# Fitting a minibinder to Providencia HdeA

Water welcomes charged side chains and shuns oily ones, so a binder facing a surface with both must cover the hydrocarbon without stranding the charges. The acid stress chaperone HdeA from Providencia poses this problem, with aromatic and aliphatic residues lying among carboxylates and exposed backbone.

Target sequence: MKKYFVIGAVITSLASMSAMAADKKDEAKPVAEWTCEEFLAIDDNFYPTAVGVGELLTKKDKVEDAVLDVDGIQTITPLVIDACKKDTKANFVEQVKKAKQ

The starting binder has 68 residues and three helices: MERAEQIIRFFRNLEEEYKDENPGVAQIFKEAADKLAEIKAKTKDEEEFERKSKEGQELMNAVIKALN

Structure prediction before any mutation:
């Protein structure tokens, strides 16, 4: 059951997780306000998830735009990472929006 | 139970799970759940929401992939 996921997380989080991220007391800052630096600081296993949420936050202009593309998230995630590394002060969600264009 | 509600609950449970250990990741889960709930509230009926819930399904799939 979900216990297997917990056991696996304990093994990986202690051994491979960035234990140095203990300074991540950045609070519950809204993702729309994240800088690229803050995005890059999360556990890199969740970069595609964060990009997907960023894309979700940019939608709602039109109903037909409300659909996420799984392949698109996989494709733009490395683009967003690269763009964010080049400009760590940029707004994260804006970089996601630009990568989709 | 409706798929959209299951997806929203999935993200809210993950938010609570990661809140103390990894607040940045918990914020991602919180905002995924909040946005999907907003979309659900704007949708006239559950069948129209099901078409729109593809976003929630894809986010959930990305999370499952990240946890594996």
């Amino acid at each position: 059951m979900k216990k297997y996921f917990v056991i696996g997380a304990v093994i990986t989080s202690l051994a491979s997780m960035s234990a140095m991220a203990a300074d991540k007391k950045d609070e519950a800052k809204p993702v729309a306000e994240w800088t690229c630096e803050e995005f890059l600081a999360i556990d890199d296993n969740f970069y595609p998830t964060a990009v997907g949420v960023g894309e979700l936050l940019t939608k709602k202009d039109k109903v037909e735009d409300a659909v996420l593309d799984v392949d698109g998230i996989q494709t733009i995630t490395p683009l967003v990472i690269d763009a964010c590394k080049k400009d760590t002060k940029a707004n994260f969600v804006e970089q996601v929006k630009k990568a989709k264009q | 139970m409706e798929r959209a509600e299951q997806i929203i609950r999935f993200f809210r449970n993950l938010e609570e799970e990661y809140k103390d250990e990894n607040p940045g990741v918990a914020q991602i889960f919180k905002e995924a759940a909040d946005k999907l709930a907003e979309i659900k509230a704007k949708t006239k009926d559950e069948e129209e929401f099901e078409r729109k819930s593809k976003e929630g399904q894809e986010l959930m799939n990305a999370v499952i992939k990240a946890l594996n």

All structures and outcomes here are inferred from computed models, not measured. Each candidate applies several changes, always to the binder, and is compared with the working design, the best so far.

## F29Y and L67M

Following F29Y and L67M, the binder is predicted to bind less tightly. Both original residues, on helices 2 and 3, rest against target F46. Tyrosine adds a hydroxyl and methionine a more flexible chain, either of which might disturb that nonpolar fit. The candidate has no reliable pose, so its new contacts are unknown.

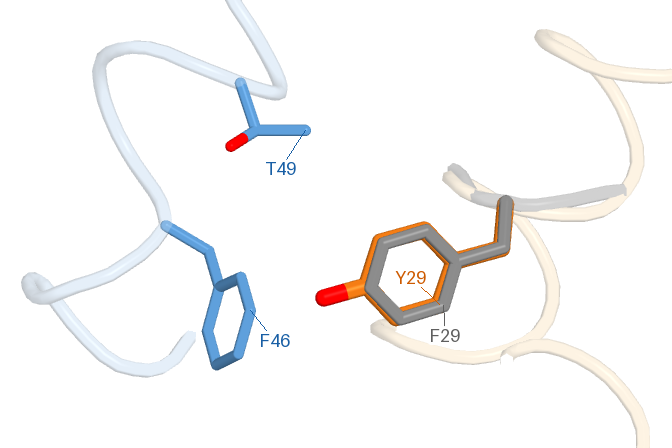
F29Y near target F46 and T49, overlaid on the earlier pose, with the old side chain gray, the new one orange and target residues blue. Each close-up shows one of several predicted models, with close polar atoms joined by dashes; only those that persist from model to model count as bonds in the text.

## A32S and L67K

Grafting A32S and L67K onto the working design loosens its predicted grip, and the pose becomes uncertain. Binder A32, on helix 2, grazes target V53 and L56, while L67 meets target F46. Both changes bring polar groups toward hydrocarbon, which probably repays little of the cost of shedding their water.

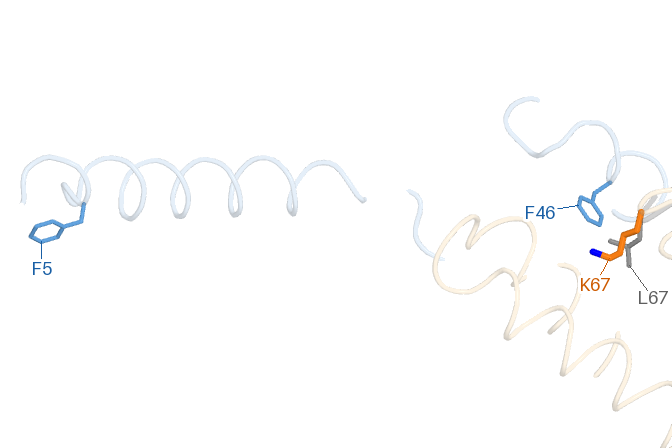
L67K with target F5 and F46.

## E21I and E55D

The computed verdict on E21I with E55D is unfavorable. Binder E21, on helix 1, has no lasting contact. E55, on helix 3, lies against target L56, A66, V67 and L68 and hydrogen-bonds to the V67 backbone. Aspartate keeps the charge but may fall short of that bond, though no dependable pose confirms this.

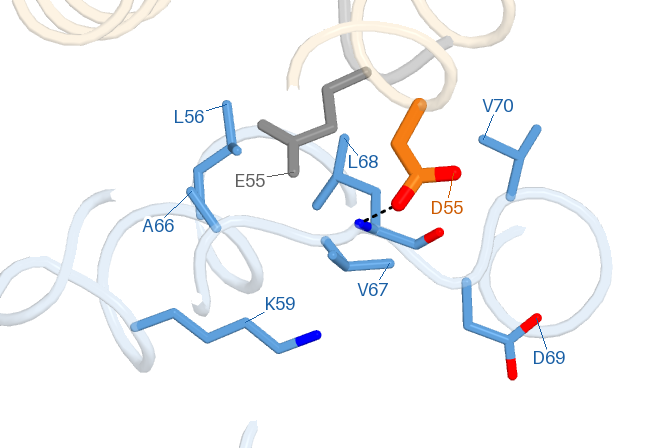
E55D with target L56, A66, V67 and L68.

## E17K and V63A

With E17K and V63A, binding is expected to weaken, and the model settles on no pose. Binder E17, on helix 1, makes no steady contact, whereas V63, on helix 3, touches target T49. Alanine may leave a gap there, although the charge reversal could also matter.

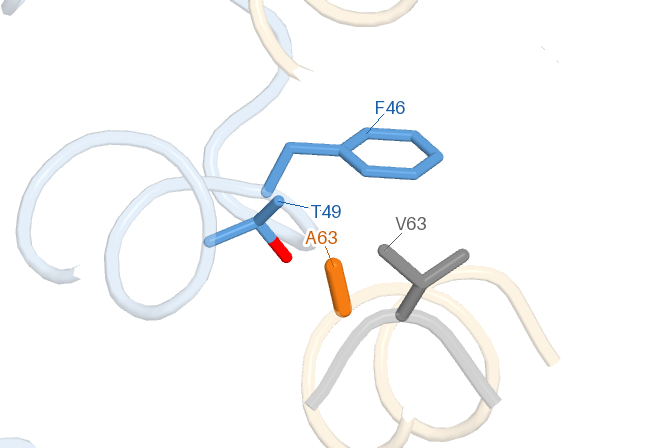
V63A near target F46 and T49, overlaid on the earlier pose.

## Q27G and K54L

Introducing Q27G and K54L slackens the modelled hold and leaves the placement unresolved. Binder Q27, on helix 2, leans on target A28, K29 and W34; K54, on helix 3, has no regular partner. Glycine removes a contacting side chain and may also destabilize the helix.

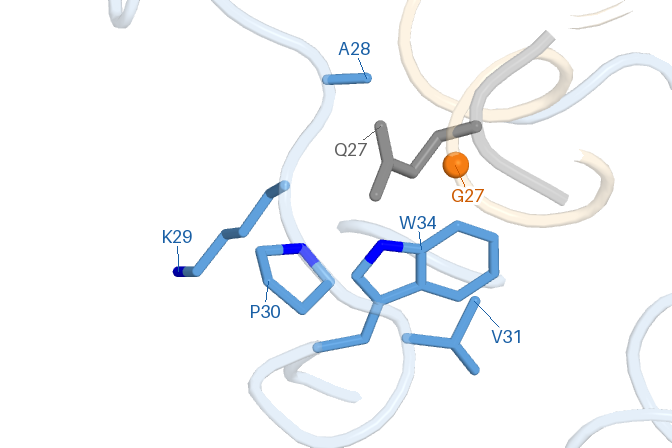
Q27G with target A28, K29 and W34.

## V25W and Q27Y

The V25W and Q27Y candidate is predicted to be worse. Binder V25, on helix 2, sits against target F46, and Q27 beside target W34. Aromatic rings can pair well when they have room. These may crowd the interface, but the pose is too uncertain to tell.

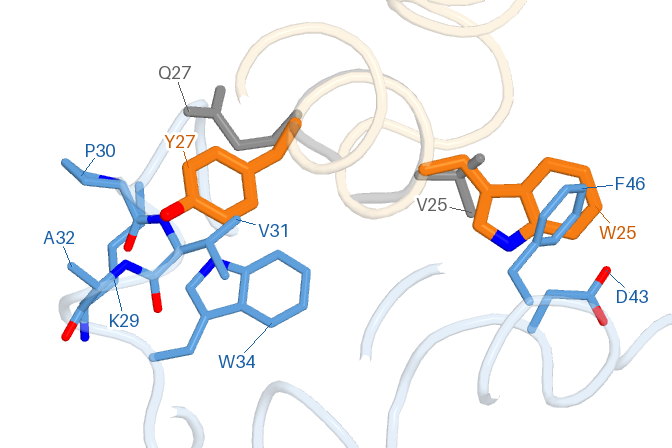
Q27Y and V25W near target W34 and F46, overlaid on the earlier pose.

## E17M, I28W and E55M

After E17M, I28W and E55M, predicted binding is weaker, with no trustworthy pose. Binder I28, on helix 2, nestles among target V31, W34, T49, A50 and V53, where tryptophan may be too large. Methionine at 55 cannot reproduce glutamate's hydrogen bonding, while position 17 has no steady contact to lose.

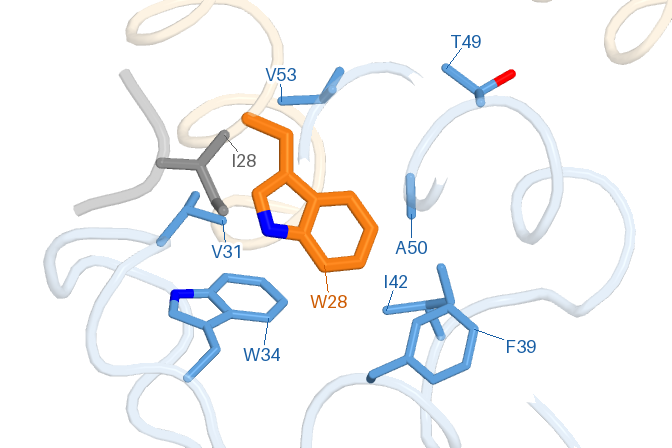
I28W with target V31, W34, T49, A50 and V53.

## N22R, I28Q and K54N

Adding N22R, I28Q and K54N weakens the computed grip and leaves the pose in doubt. Binder N22, in a loop, only brushes target D43, and K54 lacks a steady partner. Glutamine puts an amide into I28's largely nonpolar surroundings. Together with the tryptophan result, this suggests that both size and polarity matter at 28.

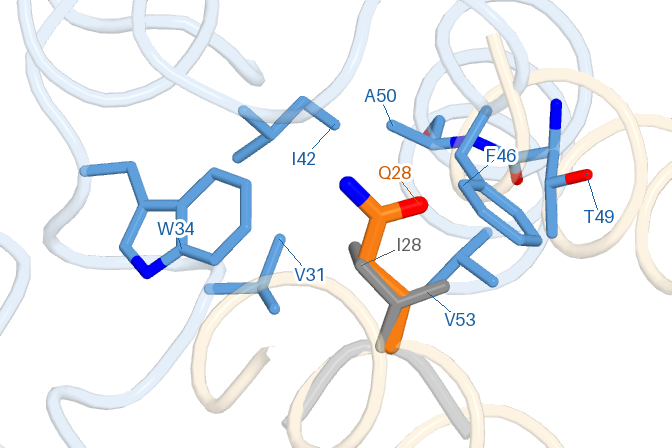
I28Q near target W34, T49, A50 and V53, overlaid on the earlier pose.

## G24E, E58V and A66G

The model judges G24E, E58V and A66G detrimental and finds no convincing pose. Binder G24, on helix 2, skims target W34. On helix 3, E58 touches target L68 and V70, and A66 grazes target N45 and T49. The new glutamate may be repelled by nearby acids, while valine and glycine may weaken helix 3.

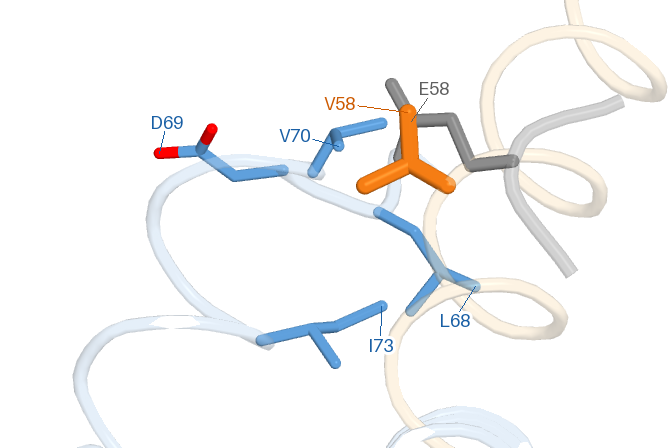
E58V near target L68, D69 and V70, overlaid on the earlier pose.

## N22L, V25I and E58L

Following N22L, V25I and E58L, the binder is expected to hold less tightly, again without a clear pose. Leucine offers target D43 no polar partner, and isoleucine adds bulk beside target F46. Leucine at 58 looks suited to target L68 and V70, so the original contacts offer no simple explanation.

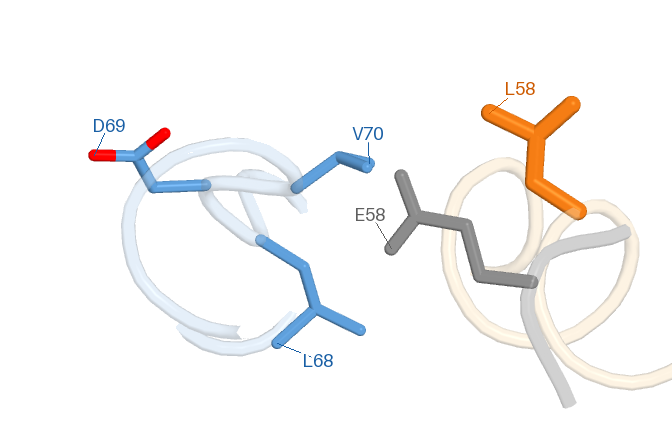
E58L with target L68, D69 and V70.

## E31L and L67Q

Grafting on E31L and L67Q loosens the predicted grip and leaves the binder's position uncertain. Binder E31, on helix 2, lies against target P30 and V31 and hydrogen-bonds to the V31 backbone, which a leucine side chain cannot do. Glutamine at 67 may suit target F46 poorly; every replacement of L67 so far accompanies a loss, though never alone.

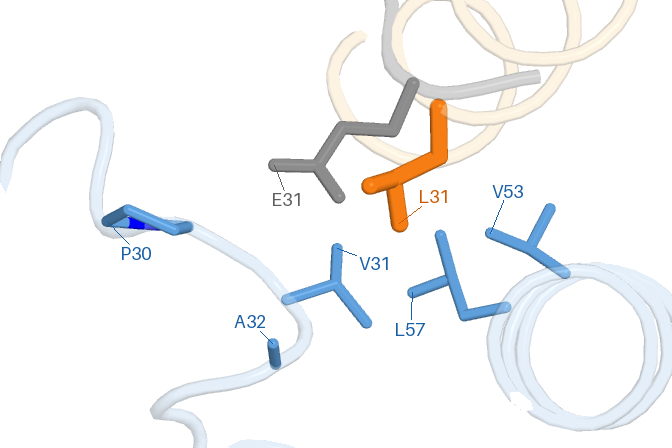
E31L near target P30, V31 and V53, overlaid on the earlier pose.

## G24R and E38L

The computed verdict on G24R with E38L is favorable. Where glycine only skims target W34, arginine lies along target E27, W34, E38 and I42. Its long, positively tipped chain plausibly suits this mix of hydrocarbon and acid. Binder position 38, on helix 2, previously had no steady contact and now touches target D61.

Binder I39 also reaches target A66, while binder I28, E55 and L59 lose target V31, A66 and V53, respectively. Both changes enter the working design.

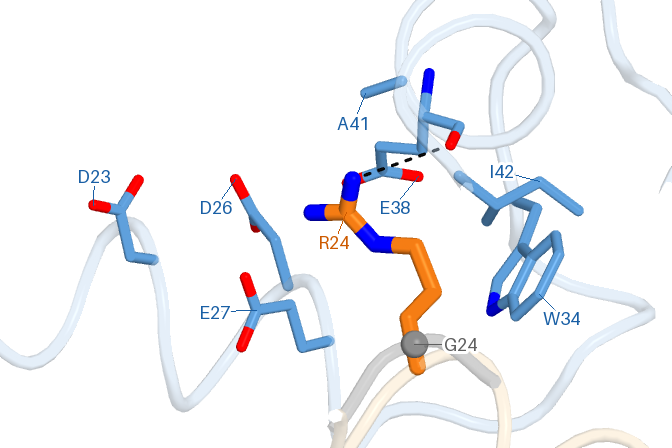
G24R with target E27, W34, E38 and I42.

## A32L, G56Y and E58R

With A32L, G56Y and E58R, the binder is predicted to bind far more tightly. Leucine at 32 turns a glancing contact into packing on target V53. Tyrosine at 56, on helix 3, covers target L68, where glycine had no steady contact. Arginine at 58 keeps target V70 and adds a salt bridge to target D71, something glutamate, valine and leucine cannot offer.

The pose shifts too. Binder R24 leaves target E27 and forms a salt bridge with target E38, binder Q27 gains target P30, and binder E31 gains target V53. Binder I39 and V63 lose target A66 and T49. Fuller nonpolar coverage and better charge pairing probably share the credit, and all three changes are kept.

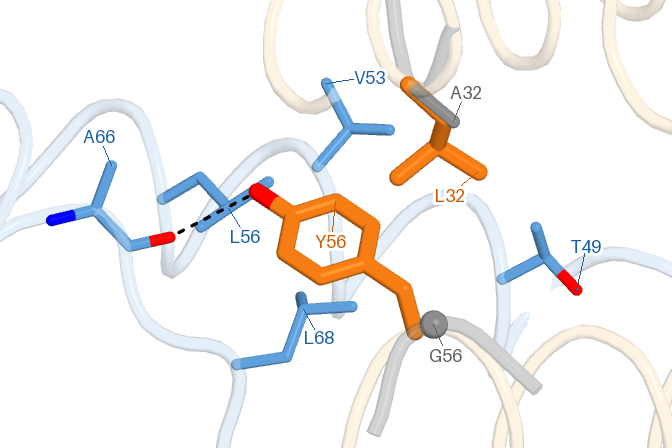
A32L and G56Y near target V53, L56 and L68, with the old binder overlaid on the new pose.

## E16M and K42D

Adding E16M and K42D leaves the predicted grip about the same. Position 16, on helix 1, has no steady contact before or after. Aspartate at 42, on helix 2, newly touches target V63, which offers it no complementary charge. Binder I39 regains target A66 as I28 loses target V53, perhaps an even trade. Neither change is kept.

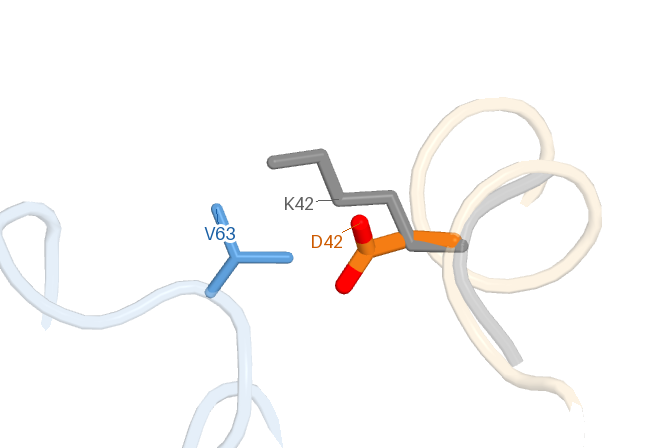
K42D near target V63, with the old binder overlaid on the new pose.

## V25L, E31V and L59K

The model finds V25L, E31V and L59K strongly detrimental, with no reliable pose. Leucine reshapes the contact with target F46, and valine at 31 forfeits the side-chain hydrogen bond to the target V31 backbone. Binder L59, on helix 3, now rests on target T49 and L68, where lysine might bury an unpaired charge. Any of these could contribute.

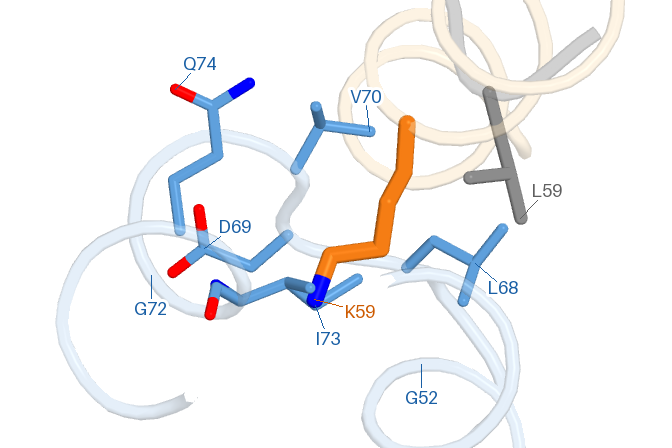
L59K near target G52, L68 and V70, overlaid on the earlier pose.

## R24G, Q27E and K42R

Following R24G, Q27E and K42R, predicted binding is far weaker and the pose indeterminate. Glycine gives up arginine's packing on target W34 and I42 and its salt bridge to target E38. Glutamate adds charge where Q27 meets target A28, K29 and P30, while binder K42 has no steady contact. Losing R24 is a plausible cause, but it is not isolated.

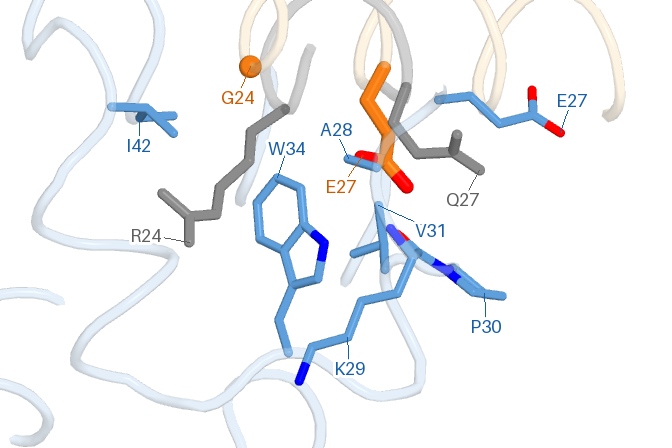
Q27E and R24G near target K29, P30, W34 and I42, overlaid on the earlier pose.

## N22K and L59M

Grafting N22K and L59M onto the working design improves its predicted grip. Lysine gives loop position 22, by now without a steady partner, a salt bridge to target D43. Arginine might have done likewise, but its candidate also carried I28Q and K54N. Methionine retains leucine's contacts with target T49 and L68 and, unlike lysine, stays nonpolar. Binder L32 gains target L68, and binder V63 recovers target T49. Both changes are kept.

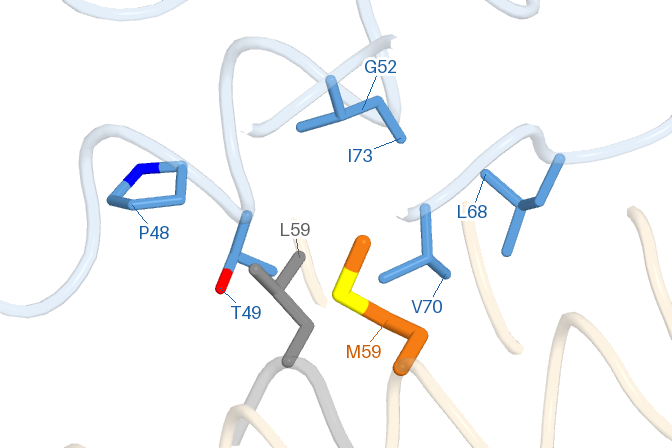
L59M with target T49, L68 and V70.

## The final design

The best design carries N22K, G24R, A32L, E38L, G56Y, E58R and L59M. It is predicted to bind far better than the starting binder, with a confidently modelled interface.

Final sequence: MERAEQIIRFFRNLEEEYKDEKPRVAQIFKELADKLALIKAKTKDEEEFERKSKEYQRMMNAVIKALN

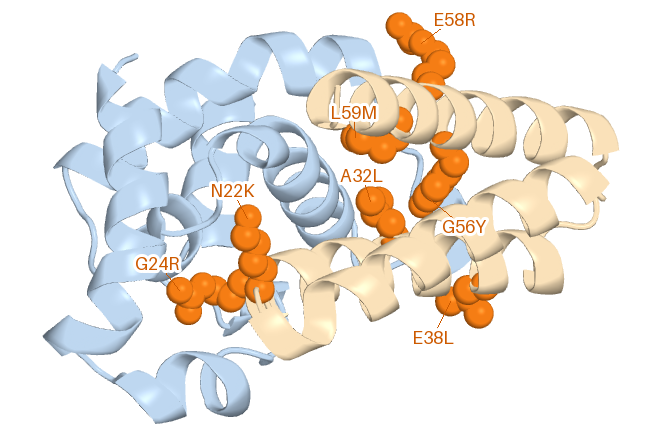
The final complex, with the target pale blue, the binder pale orange and side chains that differ from the start as orange spheres.

## What HdeA asks of a binder

The predictions favor nonpolar packing flanked by positive charges, although no change is tested alone. Binder Y18, V25, F29 and L67 gather around target F46, and I28 fits against target W34, T49 and A50. Substantial hydrophobic side chains at binder positions 32, 56 and 59 cover target L68 and reach target V53 and T49.

Long basic side chains suit binder positions 22, 24 and 58, facing target D43, E38 and D71. Binder E31, K52 and E55 hydrogen-bond to the target backbone at V31, E64 and V70, though E55 also sits near the like charge of target D69.

The predictions argue against extra bulk at binder positions 25 and 28, polar replacements at 28, 32, 59 and 67, glycine at 24 or 27, and giving up the glutamates at 31 and 55.